The target is a metal-dependent phosphohydrolase from Desulfovibrionaceae, and the binder is an antibody Fv with a heavy and a light chain. Every structure and outcome here is computed, not measured: a change in binding means only that a structure prediction model rates that variant's interface as stronger or weaker.

Target: MSGNPWNQTFSGLAFDLLDPLSNMVNIKDIAHALSNQCRFNGHCKRFYSVAEHCVYVSRVVPKPMRYLALLHDAAETYTNDITRPLKSLLPDFRDVESRIWEVVAHRLNLPREIPEEIHVADQRLLATESEYLMAPAPRPWMVGVEPYDLREIGLRHPGQFGLLPRDAHRMFLERFAELSILEDRS

Starting design: VH: EVKLVESGGGLVQPGGSLKLSCATSGFTFSKYSMYWVRQNSEKRLEWVAFILFDGSRQFYADIVKGRFTISRDNAKNTLYLQMSRLKSEDTAMYYCTRDAKSSDDEPRIGFYFQDWGQGTLVTVSA VL: DIQMTQTTSSLSASLGDRVTISCRASQDVYDMLNWYQQKPDGTVKLLIFYADKLESGVPSRFSGSGSGTDYSLTISNLEQEDIATYFCQQSDFLKLTFGGGTKLEIL

Backbone model:
Amino acid sequence: MSGNPWNQTFSGLAFDLLDPLSNMVNIKDIAHALSNQCRFNGHCKRFYSVAEHCVYVSRVVPKPMRYLALLHDAAETYTNDITRPLKSLLPDFRDVESRIWEVVAHRLNLPREIPEEIHVADQRLLATESEYLMAPAPRPWMVGVEPYDLREIGLRHPGQFGLLPRDAHRMFLERFAELSILEDRS
Amino acid sequence: EVKLVESGGGLVQPGGSLKLSCATSGFTFSKYSMYWVRQNSEKRLEWVAFILFDGSRQFYADIVKGRFTISRDNAKNTLYLQMSRLKSEDTAMYYCTRDAKSSDDEPRIGFYFQDWGQGTLVTVSA
Amino acid sequence: DIQMTQTTSSLSASLGDRVTISCRASQDVYDMLNWYQQKPDGTVKLLIFYADKLESGVPSRFSGSGSGTDYSLTISNLEQEDIATYFCQQSDFLKLTFGGGTKLEIL
């Protein structure tokens, strides 16, 4: 045991926060944690998970990027979803998060670099999410960002946002299995 | 009304070959992934093979890998299973099944068997 | 691979009874658990998907429950047409496995 700080995962592993190893990472823990983690620091009008968000991002990026898009926030399994303004005040956290992402990406056979197309999709989806799940913004913070139409993310109705953790978990794992087959990642 | 009709079963010697067919109607075949599932004499069900809705990907249970080939002809709305080097353990009722989700829905693969045919019997006996 | 166990291989009950059929997975299947009915003539129908979702056209007397490794199919107000064998099936990763089945007979 290294004596480093660690957290217990859903599958019962000890995840070392300062020296993570690939064998500490698995998709079952990722799906579980992300489906129980709320977006927007819990300020949505109803529960909205990181897992649900990742499924929608995977639907709007070019085909070669969909598997990576589903998993682009997988490091949040171990760090939680910290809002960008708060993260900017915490440089040590960013270093820890970066190290965790390196290990997660290695374990999942993903590139370290996230393509610009995924960043753009993430921002556009954020605009869509804000429109339907947040109170009207008191100041501009999504300037120049064009939201997705609901049909582009696979929704027919705004009420379909906000799956509870059990349903978001299932949807995430189902999408992971589907993309593993479509992207030849068996 | 969804219809799946298997044919091509019969009695075959060990080491022999057989090709099963499944004629489909009542749905847009090219939008659904398809499976073969078998049931042995002890009534145990076993997944055998999977083929993606466009035919581009195929997966097999370990016990049949290298001996069985799943294929589809989307123009003829027909699913196939080519079986070779048959063993006594392959004796079973073979079912054609349709995946629960179409390629127009998200997600596009459900991994459960919404519709089943009546089956075709394959007997491998010396 | 995930092993699916239905410890009760056969079950007898009377018309109008409520019966529960159990299914246990060797590891968590995250509600990716489905139930099928096989009639004596061999016809198979999907009843329940994702642990507790009722398939279209299936009578409301059928219900599913459970989570983790332990799942159940409940049939309330048992009818003659419910004479069948019931199978659970898990969908986690493309290694689809079935339970051994539970044969239901009506006295």

Numbers run sequentially along each chain as shown. The modelled antibody sits on target helices and the loop that follows them. The heavy chain covers the far end: L52 lies against target L182, F59 against I181 and S186, and R57 pairs with D184. In its third CDR, R108 forms a salt bridge with E178 while sitting near the like-charged R175, I109 bonds to E178 through its backbone and rests on I181, and F111 reaches A177, E178 and I181. The light chain covers a more basic stretch: D31 and D52 pair with target R166, D92 pairs with K28, Y30 leans on K28, H169 and L173, and Y50 touches R170 and hydrogen-bonds to E174.

Round 1: heavy R108A and light K53D

Heavy R108 faces target E178, and light K53 lies near target R170. What happens when the first swap removes a charge and the second reverses one?

Prediction: the pair underperforms by a wide margin in silico, and the starting design remains the current lead. R108 had a salt bridge with E178, which alanine cannot form. K53 had only a like-charged neighbor, R170, so aspartate might have looked harmless there. The model gives no trustworthy pose for the variant, so its new contacts can't be read. Losing the charge opposite E178 is a plausible cause, but the swaps are not separated.

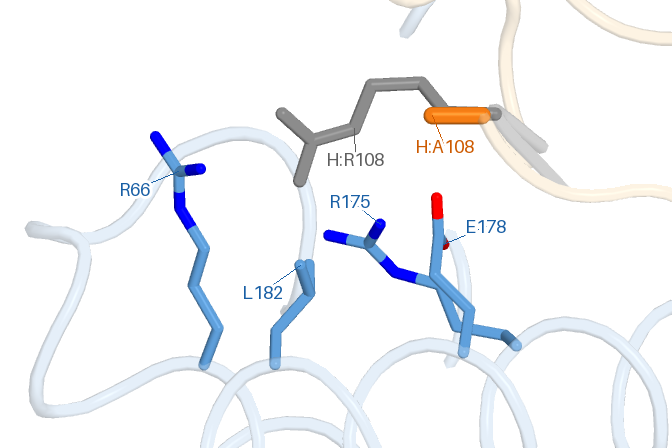
Heavy R108A, with the old side chain in gray, the new one in orange, and target residues R66, R175, E178 and L182 in blue. Each close-up shows one of several predicted models, with close polar atoms joined by dashes; the text counts only contacts that most of the models share.

Round 2: heavy L52M, heavy I109V and light F93M

All three swaps exchange one hydrophobic side chain for another. Does the interface tolerate such modest changes?

Prediction: computed binding goes down sharply, and the lead is unchanged. Before the swaps, L52 lies on target L182, I109 on E178 and I181, and F93 on K28 and F176. Afterwards no reliable pose emerges. One possible reason is that these greasy contacts depend on shape as well as on hydrophobicity, though the round can't say which swap matters most.

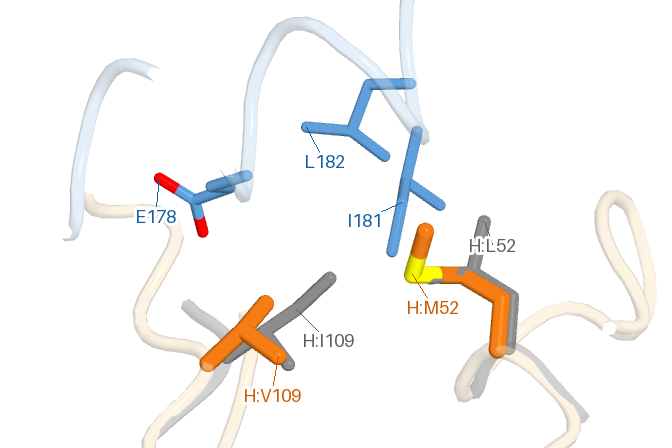
Heavy I109V and L52M laid onto the earlier design's pose, with target residues E178, I181 and L182.

Round 3: heavy R57K and light D52E

Both swaps keep the charge and change the side chain's length or shape. Is charge enough?

Prediction: computed binding barely moves, and the lead stays as it was. R57 had bonded to the backbone of target I181 and paired with D184; K57 is modelled against I181 and L182 instead. D52 had a salt bridge with R166, while E52 holds no lasting contact. The lost contacts would suggest a weaker interface, so they don't explain the level result.

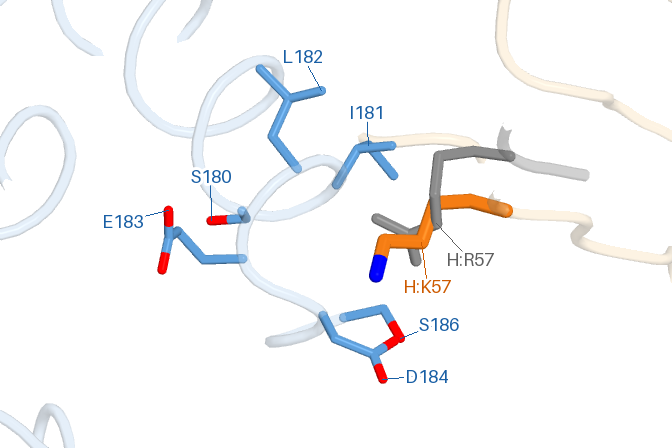
Heavy R57K beside target residues S180, I181, L182, E183, D184 and S186.

Round 4: heavy R57G and light M32I

Heavy position 57 now gives up its side chain altogether, while light M32, which rests on target R170 and L173, becomes a branched isoleucine. Can the interface absorb this?

Prediction: the variant falls far behind the current lead in silico and is not carried forward. Glycine has no side chain with which to replace R57's salt bridge to D184 or its bond to the I181 backbone, which is a likely part of the trouble. The pose is too uncertain to show what I32 does, so its share remains unknown.

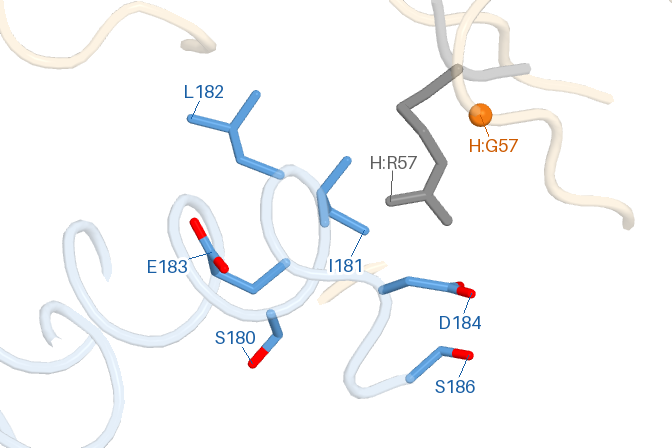
Heavy R57G beside target residues S180, I181, L182, E183, D184 and S186.

Round 5: heavy R57K and heavy Q114G

Lysine returns at heavy 57, this time with glycine at heavy 114, a third-CDR position with no lasting target contact. Does the new partner change the answer?

Prediction: this pair outperforms in silico, and both swaps enter the current lead. K57 keeps the salt bridge with target D184 and the bond to the I181 backbone, as a long, positive side chain can. Elsewhere, heavy R108 gains a salt bridge with E174, and light D31 and Y50 gain contacts with R170, while light F93 leaves F176. G114 touches nothing on the target, so the contacts don't show how it might contribute.

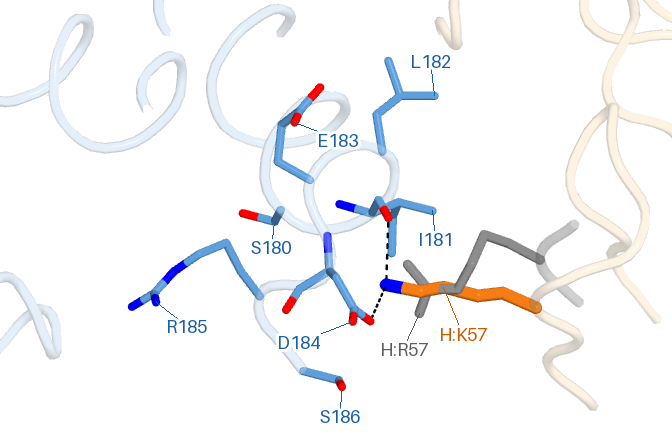
Heavy R57K beside target residues S180, I181, L182, E183, D184, R185 and S186.

Round 6: heavy F59N and light Y50Q

Two aromatic side chains become polar amides. F59 rests on target I181, and Y50 on R170 and E174. What is lost?

Prediction: computed binding drops a long way, and the lead holds. N59 makes no steady contact with the target. Q50 keeps a hydrogen bond to E174 but loses its hold on R170, including the backbone bond. The likely cost is aromatic surface, though the round doesn't divide it between the two positions.

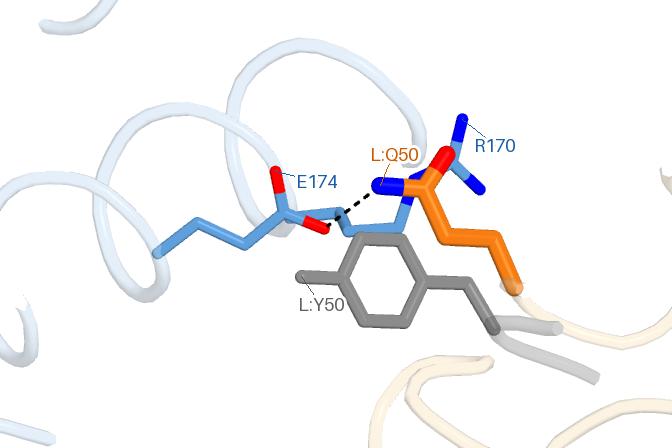
Light Y50Q beside target residues R170 and E174.

Round 7: light D28V and light D31E

D28 only grazes target F10, whereas D31 pairs with R166 and lies against R170. Can valine serve at the first position, and a longer acid at the second?

Prediction: the variant underperforms in silico, so neither swap is kept. V28 finds no steady partner. E31 still lies against R166, but its salt bridge is gone, as is its contact with R170. Heavy I109 also loses touch with E178. The same charge on a longer side chain may simply not fit as well here.

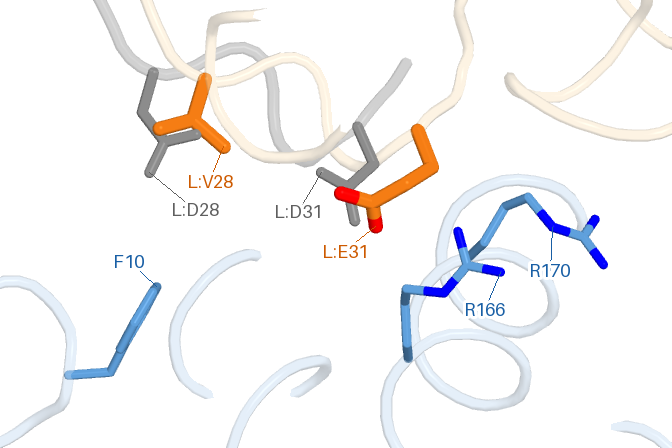
Light D31E and D28V beside target residues F10, R166 and R170.

Round 8: heavy I109W and light Y30F

Heavy I109 grows into a large aromatic, while light Y30 loses only its hydroxyl. Is there room for the first, and need for the second?

Prediction: computed binding goes down heavily, and the current lead survives. I109 had been nestled against target E178, I181 and L182, and Y30 against F10, K28, H169 and L173. No dependable pose replaces that arrangement. Tryptophan's bulk is a reasonable suspect; with smaller valine also in a losing set, isoleucine's size may suit this spot.

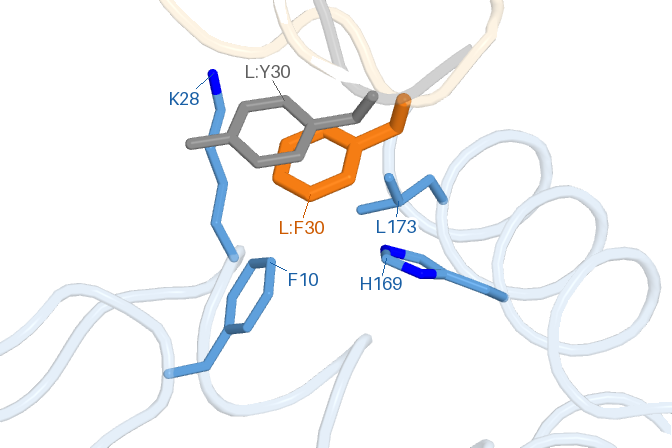
Light Y30F beside target residues F10, K28, H169 and L173.

Round 9: heavy F111L and light Y30D

One aromatic becomes a smaller hydrophobe, and the other becomes an acid beside target K28. How does the interface respond?

Prediction: computed binding goes up, and both swaps join the lead. D30 stays against K28, H169 and L173 and adds a salt bridge with K28, though it gives up F10. L111 still rests on I181 but leaves A177. A negative charge facing a lysine is the clearest candidate for the gain, without proving that L111 is neutral.

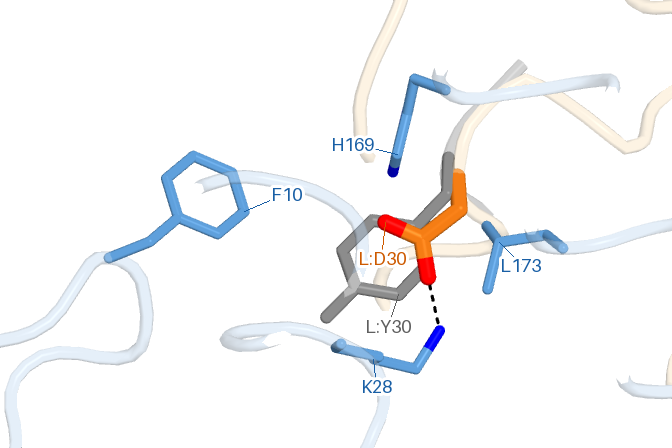
Light Y30D beside target residues F10, K28, H169 and L173.

Round 10: heavy I109P and light L94F

Proline enters the loop that bonds to target E178 through its backbone, and light L94, which just brushes S186, becomes phenylalanine. Does the loop cope?

Prediction: the variant does far worse in silico, and the lead is untouched. I109 had combined that backbone bond with contacts to E178, I181 and L182. Proline restricts the backbone, which may disturb the loop. The model offers no firm pose, so the effect of F94 can't be judged.

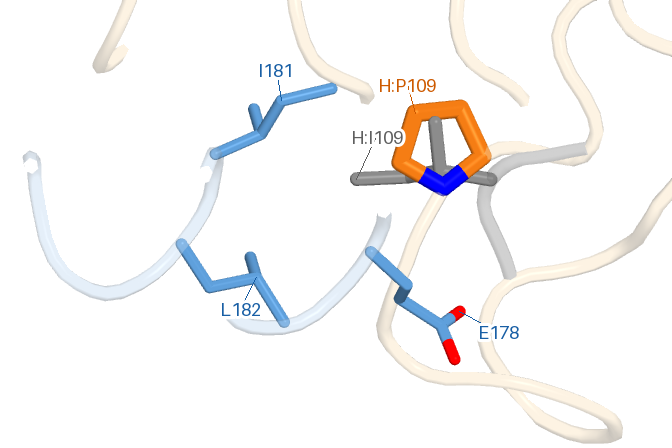
Heavy I109P laid onto the earlier design's pose, with target residues E178, I181 and L182.

Round 11: light D30L, light D52V and light L94D

Two acids become hydrophobic, and one hydrophobe becomes an acid. Does it matter where the negative charges sit?

Prediction: computed binding falls steeply, and none of the swaps is adopted. L30 still touches target K28 and L173 but loses the salt bridge with K28. V52 rests on R170 without the former bridges to R166 and R170. D94 finds no lasting contact. Removing acids that face basic residues is the probable harm.

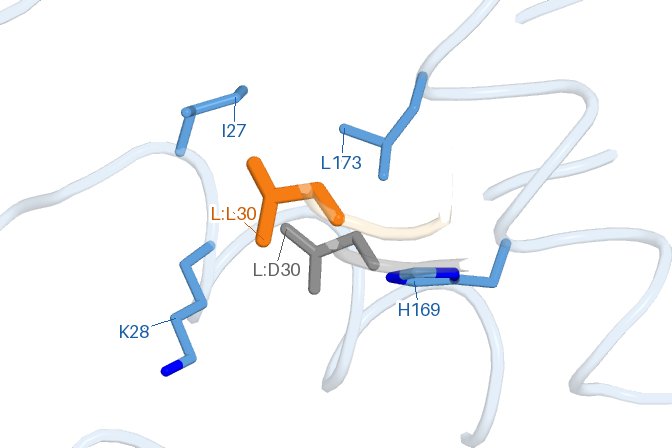
Light D30L beside target residues I27, K28, H169 and L173.

Round 12: heavy F53W, light Y50F and light D52E

Heavy F53, resting on target L182, becomes a larger aromatic; light Y50 loses its hydroxyl; and light D52 becomes a longer acid. Do these conservative swaps add up to anything?

Prediction: the trio outperforms in silico, and all three swaps pass into the current lead. W53 remains on L182. F50 keeps its backbone bond to R170 and its contact with E174, but not the hydrogen bond there. E52 keeps a salt bridge with R170 and gives up R166, while sitting near like-charged D167. The contacts alone don't account for the gain; tryptophan's larger surface against L182 may help.

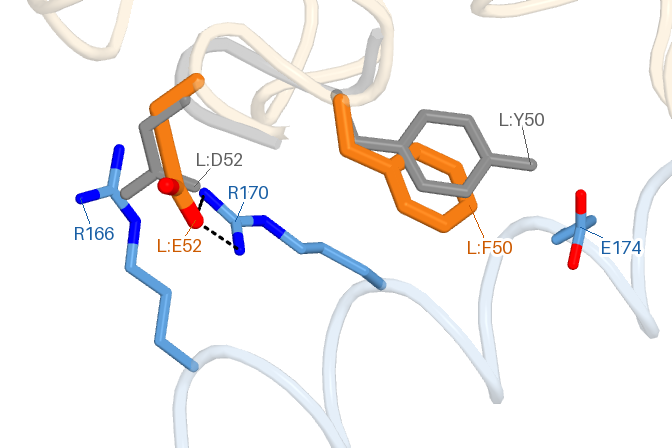
Light Y50F and D52E beside target residues R166, R170 and E174.

Round 13: heavy F50I, heavy L111V and light D30Y

Two hydrophobic side chains are reshaped, and light position 30 returns to tyrosine. Does the interface still accept its original residue there?

Prediction: computed binding collapses relative to the lead, which stays in place. F50 had only skimmed target I181, L111 rested on it more firmly, and D30 held K28 by a salt bridge. Tyrosine cannot supply that negative charge, a plausible part of the loss. With no credible pose, the three effects stay tangled.

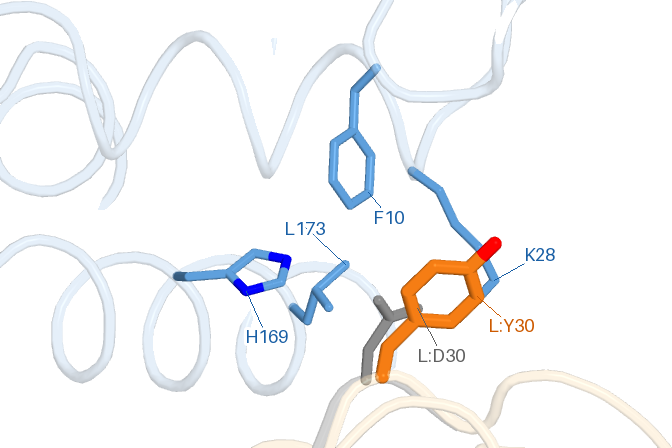
Light D30Y laid onto the earlier design's pose, with target residues F10, K28, H169 and L173.

Round 14: heavy F50I and light D30E

Isoleucine is tried again at heavy 50, now with a longer acid at light 30. Is glutamate as good as aspartate beside target K28?

Prediction: the pair underperforms in silico, and the lead keeps F50 and D30. E30 retains the earlier contacts, salt bridge included, and even adds a hydrogen bond to H169. However, I50 loses its light touch on I181, heavy K57 leaves I181, and light D92 loses its salt bridge with K28. The longer acid may crowd the shared lysine, but I50 could equally be responsible.

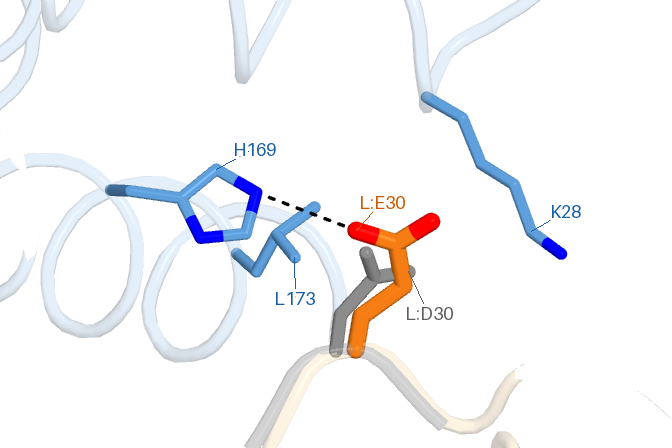
Light D30E beside target residues K28, H169 and L173.

Round 15: light D31Q and light F93Y

D31 pairs with target R166 and R170, while F93 now has no steady target contact. Can a neutral amide do the acid's work?

Prediction: computed binding goes down by a large amount, and the swaps are dropped. Q31 manages a hydrogen bond to R166, but both salt bridges disappear. Y93 makes no lasting contact either. Light M32 and the backbone of F50 also let go of R170. Loss of negative charge between two arginines fits the result.

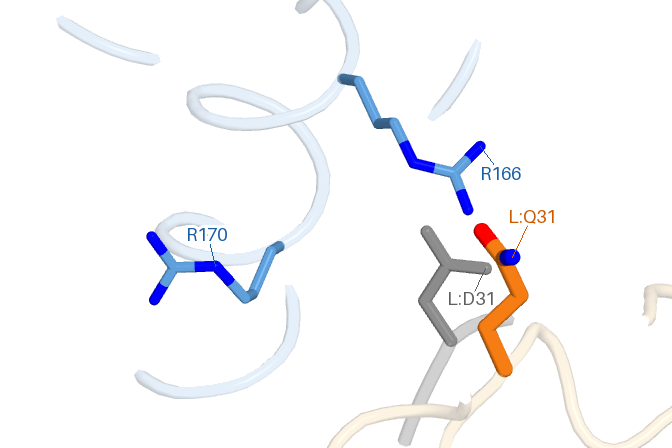
Light D31Q beside target residues R166 and R170.

Round 16: heavy K57F and light L94I

Heavy K57 lies on target I181 and L182 and pairs with D184. Would an aromatic serve better on that greasy surface, with isoleucine at light 94?

Prediction: the variant ranks far below the lead in silico, and K57 stays. Phenylalanine might suit I181 and L182, but it has no charge to offer D184, which probably hurts. L94 only grazed I181 and S186, and the lack of a sound pose leaves the role of I94 open.

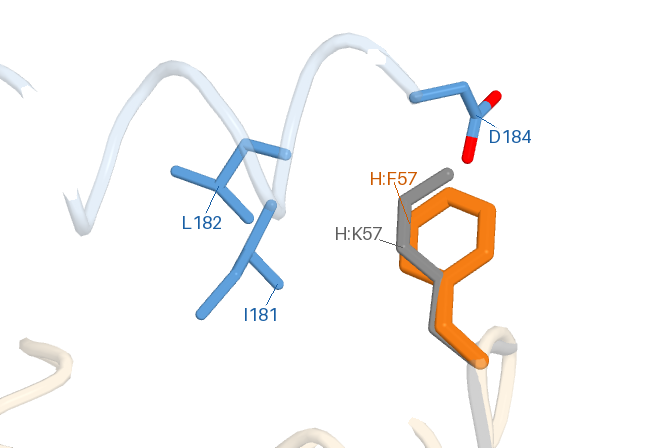
Heavy K57F laid onto the earlier design's pose, with target residues I181, L182 and D184.

Round 17: heavy R108H and light F50W

Heavy R108 pairs with target E178 but crowds R59 and R175, while light F50 rests on R170 and E174. What do histidine and a larger aromatic do together?

Prediction: computed binding is essentially level, and the current lead is retained. H108 only skims E178, without the salt bridge. W50 keeps the backbone bond to R170, reaches M171 and adds a hydrogen bond to E174. Gains on the light chain may offset losses on the heavy chain, but the pair can't confirm it.

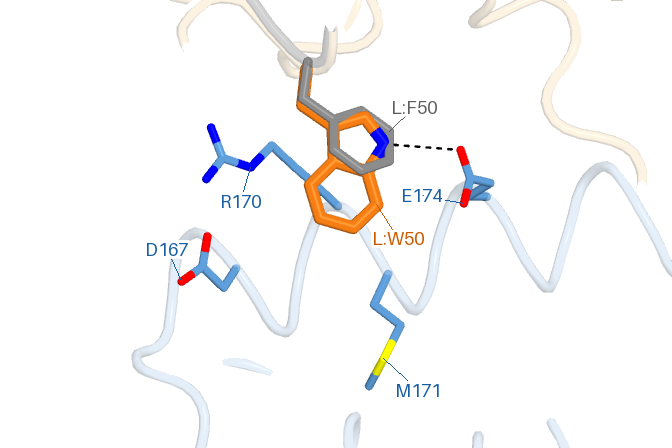
Light F50W beside target residues D167, R170, M171 and E174.

The final design

The best design overall is the lead set in round 12. It carries heavy R57K, Q114G, F111L and F53W with light Y30D, Y50F and D52E, and its computed binding is far above that of the starting design.

Final design: VH: EVKLVESGGGLVQPGGSLKLSCATSGFTFSKYSMYWVRQNSEKRLEWVAFILWDGSKQFYADIVKGRFTISRDNAKNTLYLQMSRLKSEDTAMYYCTRDAKSSDDEPRIGLYFGDWGQGTLVTVSA VL: DIQMTQTTSSLSASLGDRVTISCRASQDVDDMLNWYQQKPDGTVKLLIFFAEKLESGVPSRFSGSGSGTDYSLTISNLEQEDIATYFCQQSDFLKLTFGGGTKLEIL

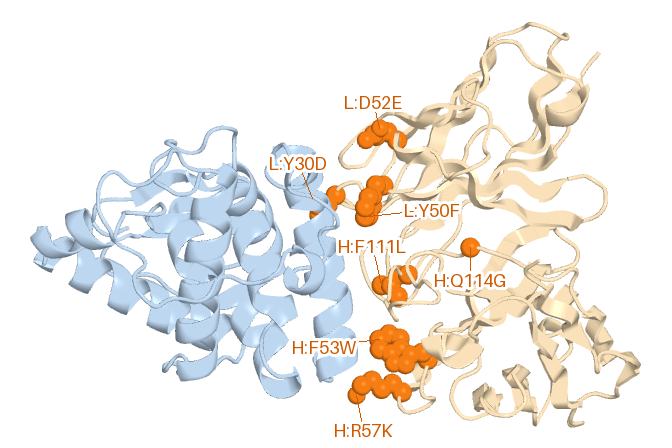
The whole final complex, with the target in pale blue, the binder in pale orange, and the side chains that differ from the start as orange spheres.

What this target wants from a binder

The predictions favor matching a patch of mixed character. Around target K28, R166 and R170, they favor acids on the light chain. Aspartate at 30 and 31 looks better than the neutral or longer replacements tried, though each came with another swap. Position 52 seems to accept either acid, while valine there appears only in a losing set. Light 50 favors an aromatic: tyrosine, phenylalanine and tryptophan all appear in competitive designs, and glutamine does not.

On the heavy chain, position 57 favors a long, positive side chain near D184; glycine and phenylalanine both come in poor variants. Around I181 and L182, the predictions favor hydrophobic side chains: leucine at 52, tryptophan at 53, phenylalanine at 59 and leucine at 111. Isoleucine at 109 is best left alone, since valine, tryptophan and proline all sit in losing combinations. Arginine at 108 is less clear-cut: alanine accompanies a heavy loss, yet histidine with light F50W holds level.

What to avoid, on this evidence, is stripping acids from the basic stretch, placing polar groups against I181, or assuming that a similar side chain will fit. Because every round combined swaps, these remain leanings, not isolated effects.